The target is a STAS domain-containing protein from Mycobacteriaceae, whose residues are written without a prefix: MSQNRPDEGDGDDVETSDPPEGWYVEHYSVGHLVVVAVNGEVDALTAPRLTTAIREARAAAPEAGLIVDLPRVEFLASAGVTALLATRNQVPPSTPFGVVAGGSARRSMSVLGLDSVIALYRTVDEALTDTADG

The starting antibody Fv has heavy (H:) and light (L:) chains, each numbered sequentially: VH: EVQLVESGGGLVQPGGSLRLSCAASGFPLEEYFIHWVRQAPGKGLEWVARILHLFGLIRYADSVKGRFTISADTSKNTAYLQMNSLRAEDTAVYYCSRSRWEKFYGMAVWGQGTLVTVSS VL: DIQMTQSPSSLSASVGDRVTITCRASQDIDSEVAWYQQKPGKAPKLLIYSASTLQSGVPSRFSGSRSGTDFTLTISSLQPEDFATYYCQQEYGPTFTFGQGTKVEIK

Predicted complex (target, then binder):
Amino acid sequence: MSQNRPDEGDGDDVETSDPPEGWYVEHYSVGHLVVVAVNGEVDALTAPRLTTAIREARAAAPEAGLIVDLPRVEFLASAGVTALLATRNQVPPSTPFGVVAGGSARRSMSVLGLDSVIALYRTVDEALTDTADG
Amino acid sequence: EVQLVESGGGLVQPGGSLRLSCAASGFPLEEYFIHWVRQAPGKGLEWVARILHLFGLIRYADSVKGRFTISADTSKNTAYLQMNSLRAEDTAVYYCSRSRWEKFYGMAVWGQGTLVTVSS
Amino acid sequence: DIQMTQSPSSLSASVGDRVTITCRASQDIDSEVAWYQQKPGKAPKLLIYSASTLQSGVPSRFSGSRSGTDFTLTISSLQPEDFATYYCQQEYGPTFTFGQGTKVEIK
């Protein structure tokens, strides 16, 4: 739920930064892209780990386009929007940057108008095709 | 209590400028879409602009782009509409309204409106 | 911009009548439509959002429906306080355009 529901869903990877059980983020390469994939929601508790994973992914593949894959995000919380906008500002305009999302997360990004600055895709394959052309 | 109050309307000549205020109470203004919606005398509602200040996300109707600027001041919990190069067709009652961006779309909270008259 | 074409522009009705107002979107906007009531000299009042969800405090004689890009507001039994102008609005974004309005008058 919106801000302040502390259970879905709670630091410093010590005691206060542990994500919900089963939550994880990973990155991998697909063609000319590096994909940062999140299993779970992106909220105030988990957004810092997404940000760290993006930094690591970009360092590991500095010439690659960046895709953030959010397959299990149903509701894009403000912390998630903040992380994506911060990433937009850090990724050079010449480097492809996009988000794979469906459902209400994709809808929220569209209502906000984020698709004018961050490419939106339904699948990683769609992103591969689109960024290969240019 | 959640409330929006507009102010700053008045009579202005074509080509002039005016700044409207939308003071919010009972909620943090920056966390919601704040819209300006206008209504010319005897006419329908026209959406003008909106801001989601938390993320710096702004949109304008084509009819006002380049002439109007929406902004917010979180220390005063107030949104503004700066109107420049005013024309007779900008004559209207200007409302501010609030909607959520996450869920429960719809403008559920409105101010009382402020009248702007552009006439020589 | 998504355009909302509302009809009729006005209608005359008697207390107790069933009133239907329609709005067509220029593209698919899912169910992202709200309906508003406005009385003279007053700010608009939200009646329905998400095409069919009734806003808290709104009488159950108001309902909304969707068929593709066609949206309908229905007042099942018109009351004296329902004589007003009604607007649809798309909330698909990123702009939030209104229909032209429908004035409901006493016959």

All structures and binding effects here are computed rather than measured, and may be mistaken.

Round 1 pairs H:R59S with L:Y92F and is predicted to diminish binding. In CDR-H2, H:R59 hydrogen-bonds to S116 and the backbone of G113, and the shorter serine holds neither. In CDR-L3, L:F92 still packs against R107, while its backbone hydrogen bond moves from R107 to V111. Losing the arginine's reach is a plausible cost, and the starting design stays.

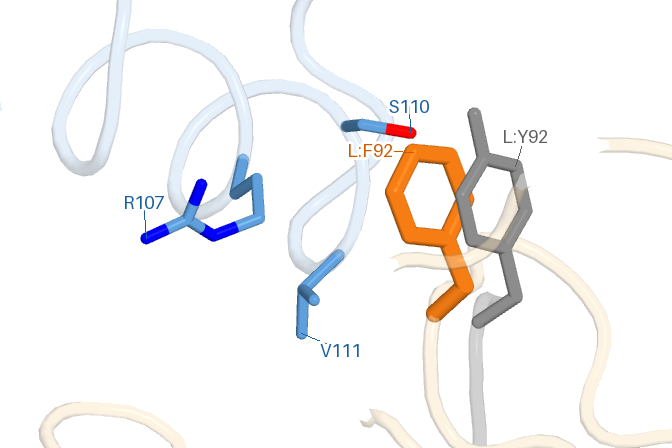
L:Y92F beside R107, S110 and V111, with the old side chain gray, the new one orange and target residues blue. Only one of the repeated predictions is pictured each time, with dashes for its possible hydrogen bonds; the text goes by what most predictions agree on, which may be fewer bonds.

Round 2 tries H:L57Y and H:E102D, which are predicted to impair binding greatly. H:L57 sits against the hydrophobic L112 and L114, and H:E102 in CDR-H3 lies against F75. The variant has no reliable pose, so crowding by the larger tyrosine is only a guess. Neither edit is kept.

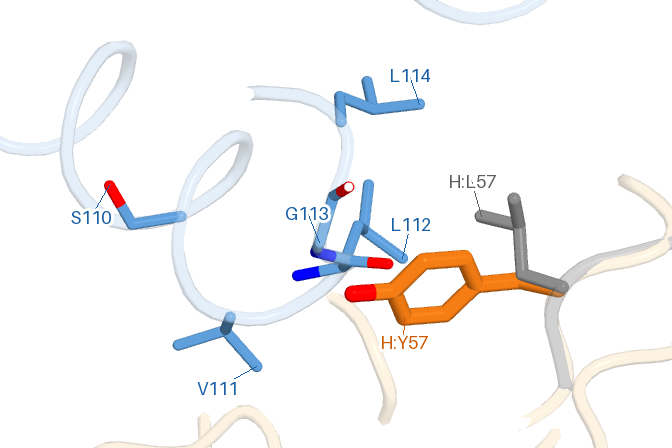
H:L57Y, overlaid on the earlier pose, near V111, L112, G113 and L114.

In round 3, H:S99F and L:E32A are predicted to boost binding. The CDR-H3 serine makes no lasting contact, whereas phenylalanine reaches V111, a suitably nonpolar partner. In CDR-L1, alanine gives up a salt bridge to R107 but still packs against it. H:F55 adds T82 and H:W101 adds L76 and A77, although H:R50 loses its hydrogen bond to the L112 backbone. The added packing may outweigh the lost polar contacts. This becomes the best design so far.

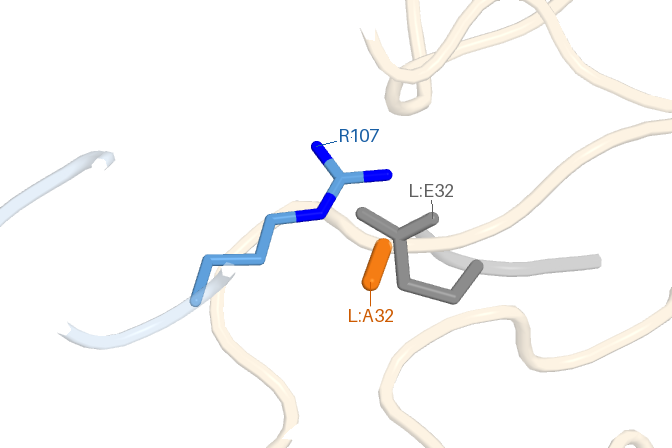
L:E32A next to R107.

Round 4 brings L:A32I and L:Y92V, and the pair is predicted to impair binding. Isoleucine touches R107 just as alanine does. L:Y92, which now packs against S110 and hydrogen-bonds to it, loses both contacts as valine. H:R50 also releases the V111 backbone. Gains elsewhere, including a salt bridge from L:D30 to R107, apparently fail to compensate, and both edits are dropped.

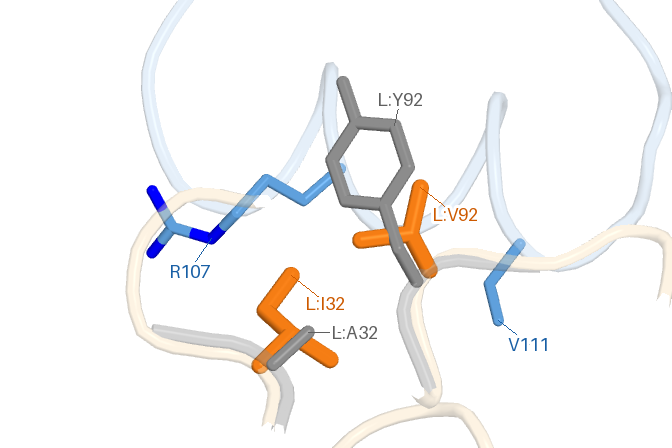
L:Y92V and L:A32I near R107 and V111, with the old binder overlaid on the new pose.

Round 5 combines H:W101F, L:G93R and L:F96R, and is predicted to diminish binding sharply. H:W101 spans L76, A77, S78, V81 and L112. L:F96 rests on V111, and L:G93 grazes S110 and V111. No dependable pose emerges, but a smaller ring and new charges beside a hydrophobic patch could each do harm. All are discarded.

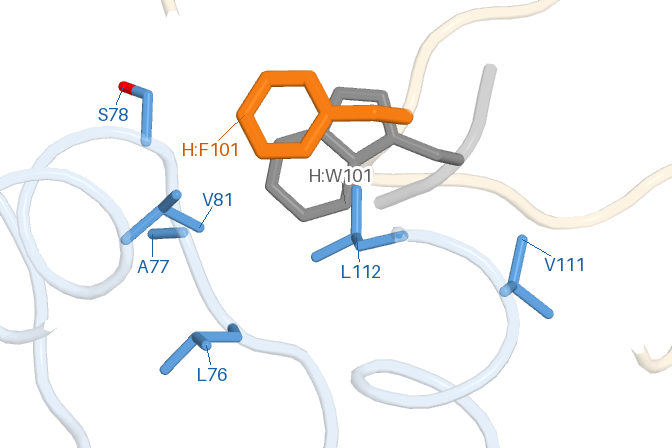
H:W101F among L76, A77, S78, V81, V111 and L112.

H:W101F returns in round 6 with L:E91L, and the combination is predicted to impair binding severely. L:E91 lies at the edge of R107 and V111, so leucine removes a negative charge near the arginine. The pose is again uncertain. Suspicion falls on the shared loss of tryptophan, though that edit is not tested alone. Neither change is carried forward.

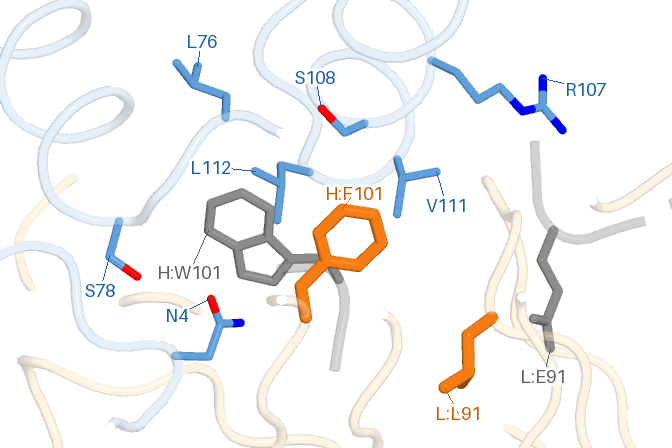
H:W101F and L:E91L with L76, S78, R107, V111 and L112.

Round 7, with H:E102V and L:A32V, is predicted to diminish binding greatly. H:V102 packs against A77 but cannot make the hydrogen bond that glutamate now forms with S78. L:V32 keeps the contact with R107. The pose shifts, and H:F104 comes away from F75, R107 and S108. Together with round 4, this hints that branched side chains fit poorly at L:32. The round 3 design stands.

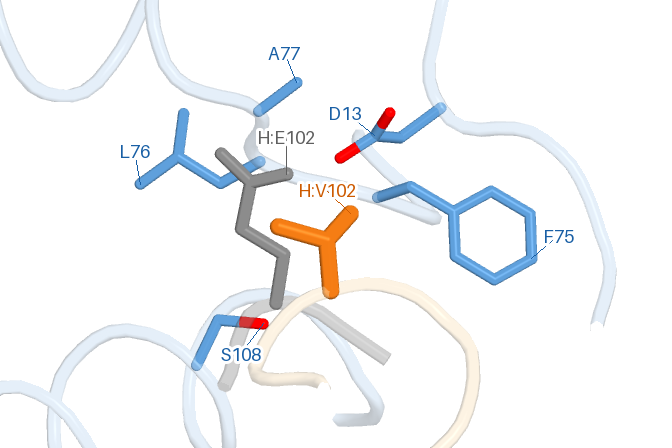
H:E102V near F75, L76, A77 and S108, with the old binder overlaid on the new pose.

In round 8, H:F33G and H:F55Y are predicted to impair binding substantially. Glycine removes the CDR-H1 side chain that covers L112. Tyrosine adds a hydroxyl to the ring lying along S78, V81, T82 and L85 on a target helix. Either might disturb nonpolar packing, but there is no trustworthy pose to show it. Both are set aside.

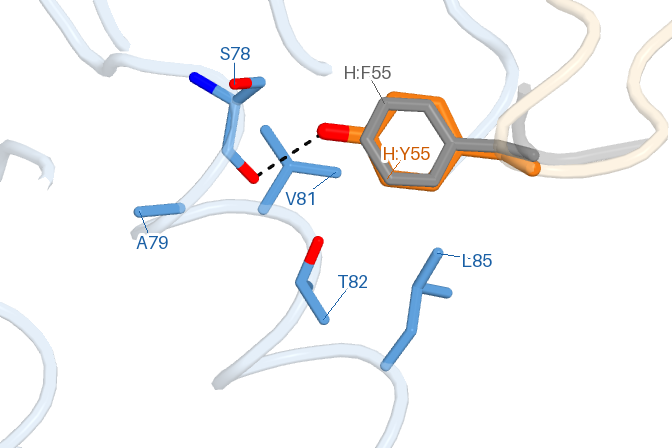
H:F55Y against S78, V81, T82 and L85.

Round 9 makes the aromatic swaps H:F55Y, H:W101Y and L:Y92W, which are predicted to diminish binding by a wide margin. H:Y55 hydrogen-bonds to the S78 backbone but loses T82 and L85. H:Y101 retains only L112 from the tryptophan's broad footprint, and H:F99 leaves V111. L:W92 adds packing on R107 and a further hydrogen bond to S110, which seems poor payment for the lost hydrophobic coverage. None is kept.

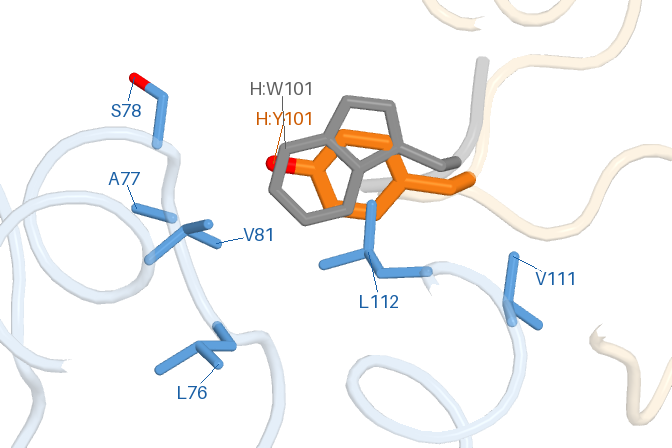
H:W101Y with L76, A77, S78, V81, V111 and L112.

Round 10 edits CDR-L3 with L:E91D and L:P94A, and is predicted to improve binding. Where glutamate only brushes R107, the shorter aspartate forms a salt bridge, probably because its charge is better placed. Alanine, like proline, merely skims S110, V111 and G113. H:R50 regains the L112 backbone, while H:E102 loses its bond to S78, H:F104 leaves F75 and L:Y92 stops packing on S110. Both edits enter the best design so far.

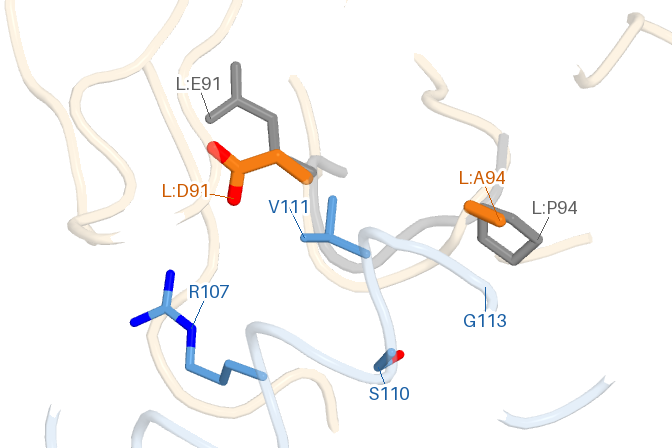
L:P94A and L:E91D near R107, S110, V111 and G113.

With H:F55W and L:S50E, round 11 is predicted to leave binding about the same. Tryptophan keeps S78, V81 and L85, reaches L112 and hydrogen-bonds to T82. In CDR-L2, glutamate turns a glancing contact with R107 into a salt bridge. L:Y92 loses its backbone hydrogen bond to V111, but the contacts do not clearly explain why the gains bring no benefit. The round 10 design remains.

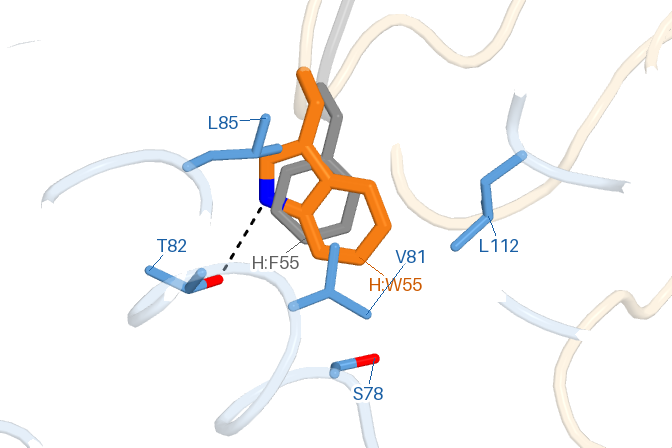
H:F55W beside S78, V81, T82, L85 and L112.

Round 12 introduces H:F33Y and H:E102N, which are predicted to impair binding. H:Y33 stays on L112 and hydrogen-bonds to the V111 backbone, while H:N102 trades packing on A77 for a bond to the L76 backbone. However, H:R50 lets go of L112 and H:F55 of T82. The new hydrogen bonds may come at the expense of established contacts, and the edits are dropped.

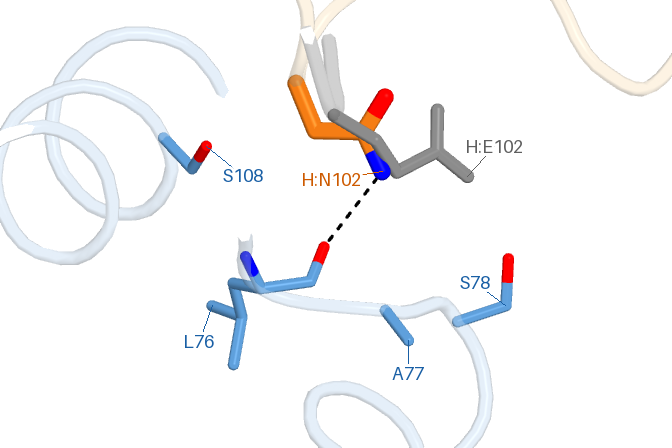
H:E102N near L76, A77, S78 and S108.

In round 13, H:L54I, L:D30T and L:Y92T are predicted to diminish binding markedly. H:54 only grazes S78 with either side chain, and L:T30 loses the aspartate's light touch on R107. L:T92 no longer makes backbone hydrogen bonds to S110 and V111, and L:F96 slips off V111, although H:F33 gains it. A loosened CDR-L3 is a likely explanation. The round 10 design holds.

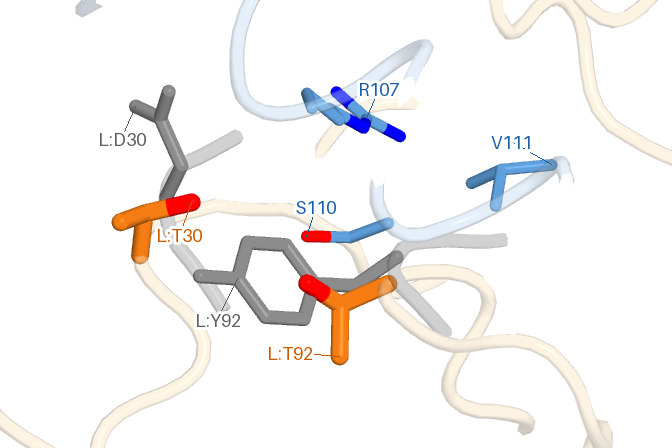
L:Y92T and L:D30T by R107, S110 and V111.

Round 14 combines H:F33M, H:F104L and L:S50N, and is predicted to boost binding. Flexible, nonpolar methionine covers V111 as well as L112. H:L104 keeps S104 and R107 while giving up S108, and L:N50 hydrogen-bonds to R107, which serine scarcely reaches. L:Y92 loses its backbone bond to V111. Broader hydrophobic cover and another partner for R107 could both contribute, and all three edits are kept.

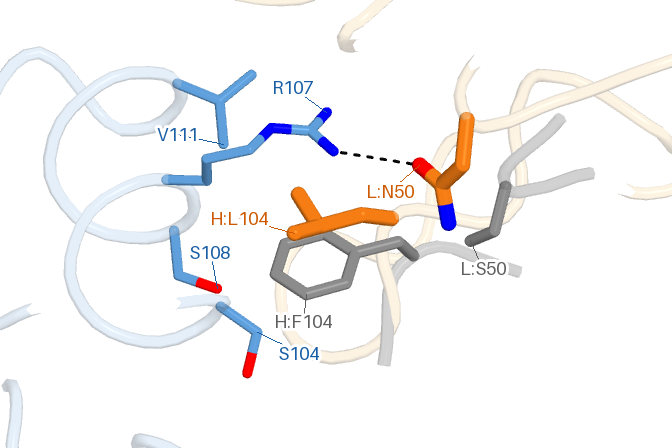
H:F104L and L:S50N with S104, R107, S108 and V111.

This is the best design overall, and it is predicted to improve binding greatly over the start. It carries H:F33M, H:S99F, H:F104L, L:E32A, L:S50N, L:E91D and L:P94A: VH: EVQLVESGGGLVQPGGSLRLSCAASGFPLEEYMIHWVRQAPGKGLEWVARILHLFGLIRYADSVKGRFTISADTSKNTAYLQMNSLRAEDTAVYYCSRFRWEKLYGMAVWGQGTLVTVSS VL: DIQMTQSPSSLSASVGDRVTITCRASQDIDSAVAWYQQKPGKAPKLLIYNASTLQSGVPSRFSGSRSGTDFTLTISSLQPEDFATYYCQQDYGATFTFGQGTKVEIK

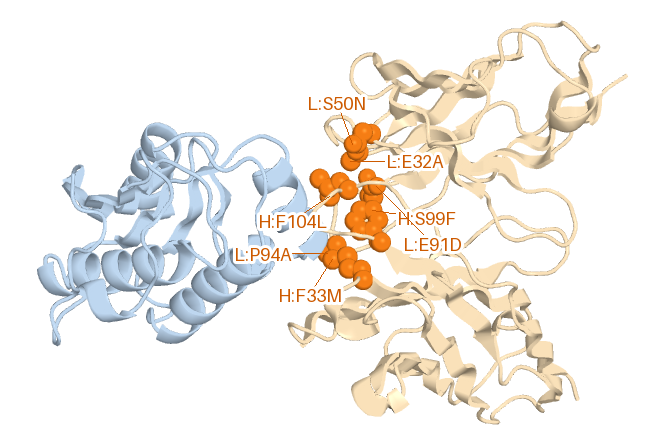
The final complex, with the target pale blue, the binder pale orange and side chains that differ from the start as orange spheres.

For this target, the predictions favor nonpolar cover over V111 and L112, supplied by H:M33, H:L57, H:F99 and L:F96. They also favor large aromatic side chains on the helix bearing S78, V81 and L85, with tryptophan at H:101 and phenylalanine, or perhaps tryptophan, at H:55. R107 suits well-placed polar partners, L:D91 and L:N50, with H:L104 alongside and a small residue at L:32. The long arginines H:R50 and H:R59 hold the target backbone from V111 to G113, while L:Y92 bonds to S110 through its own backbone.

The predictions argue against shrinking H:W101, placing glycine at H:33 or tyrosine at H:33, H:55 or H:57, adding positive charge beside V111, and replacing H:R59, H:E102 or L:Y92. Every round changes several residues together, so these preferences are inferences rather than isolated effects. Extra hydrogen bonds or salt bridges do not guarantee better predicted binding, especially when existing packing is lost.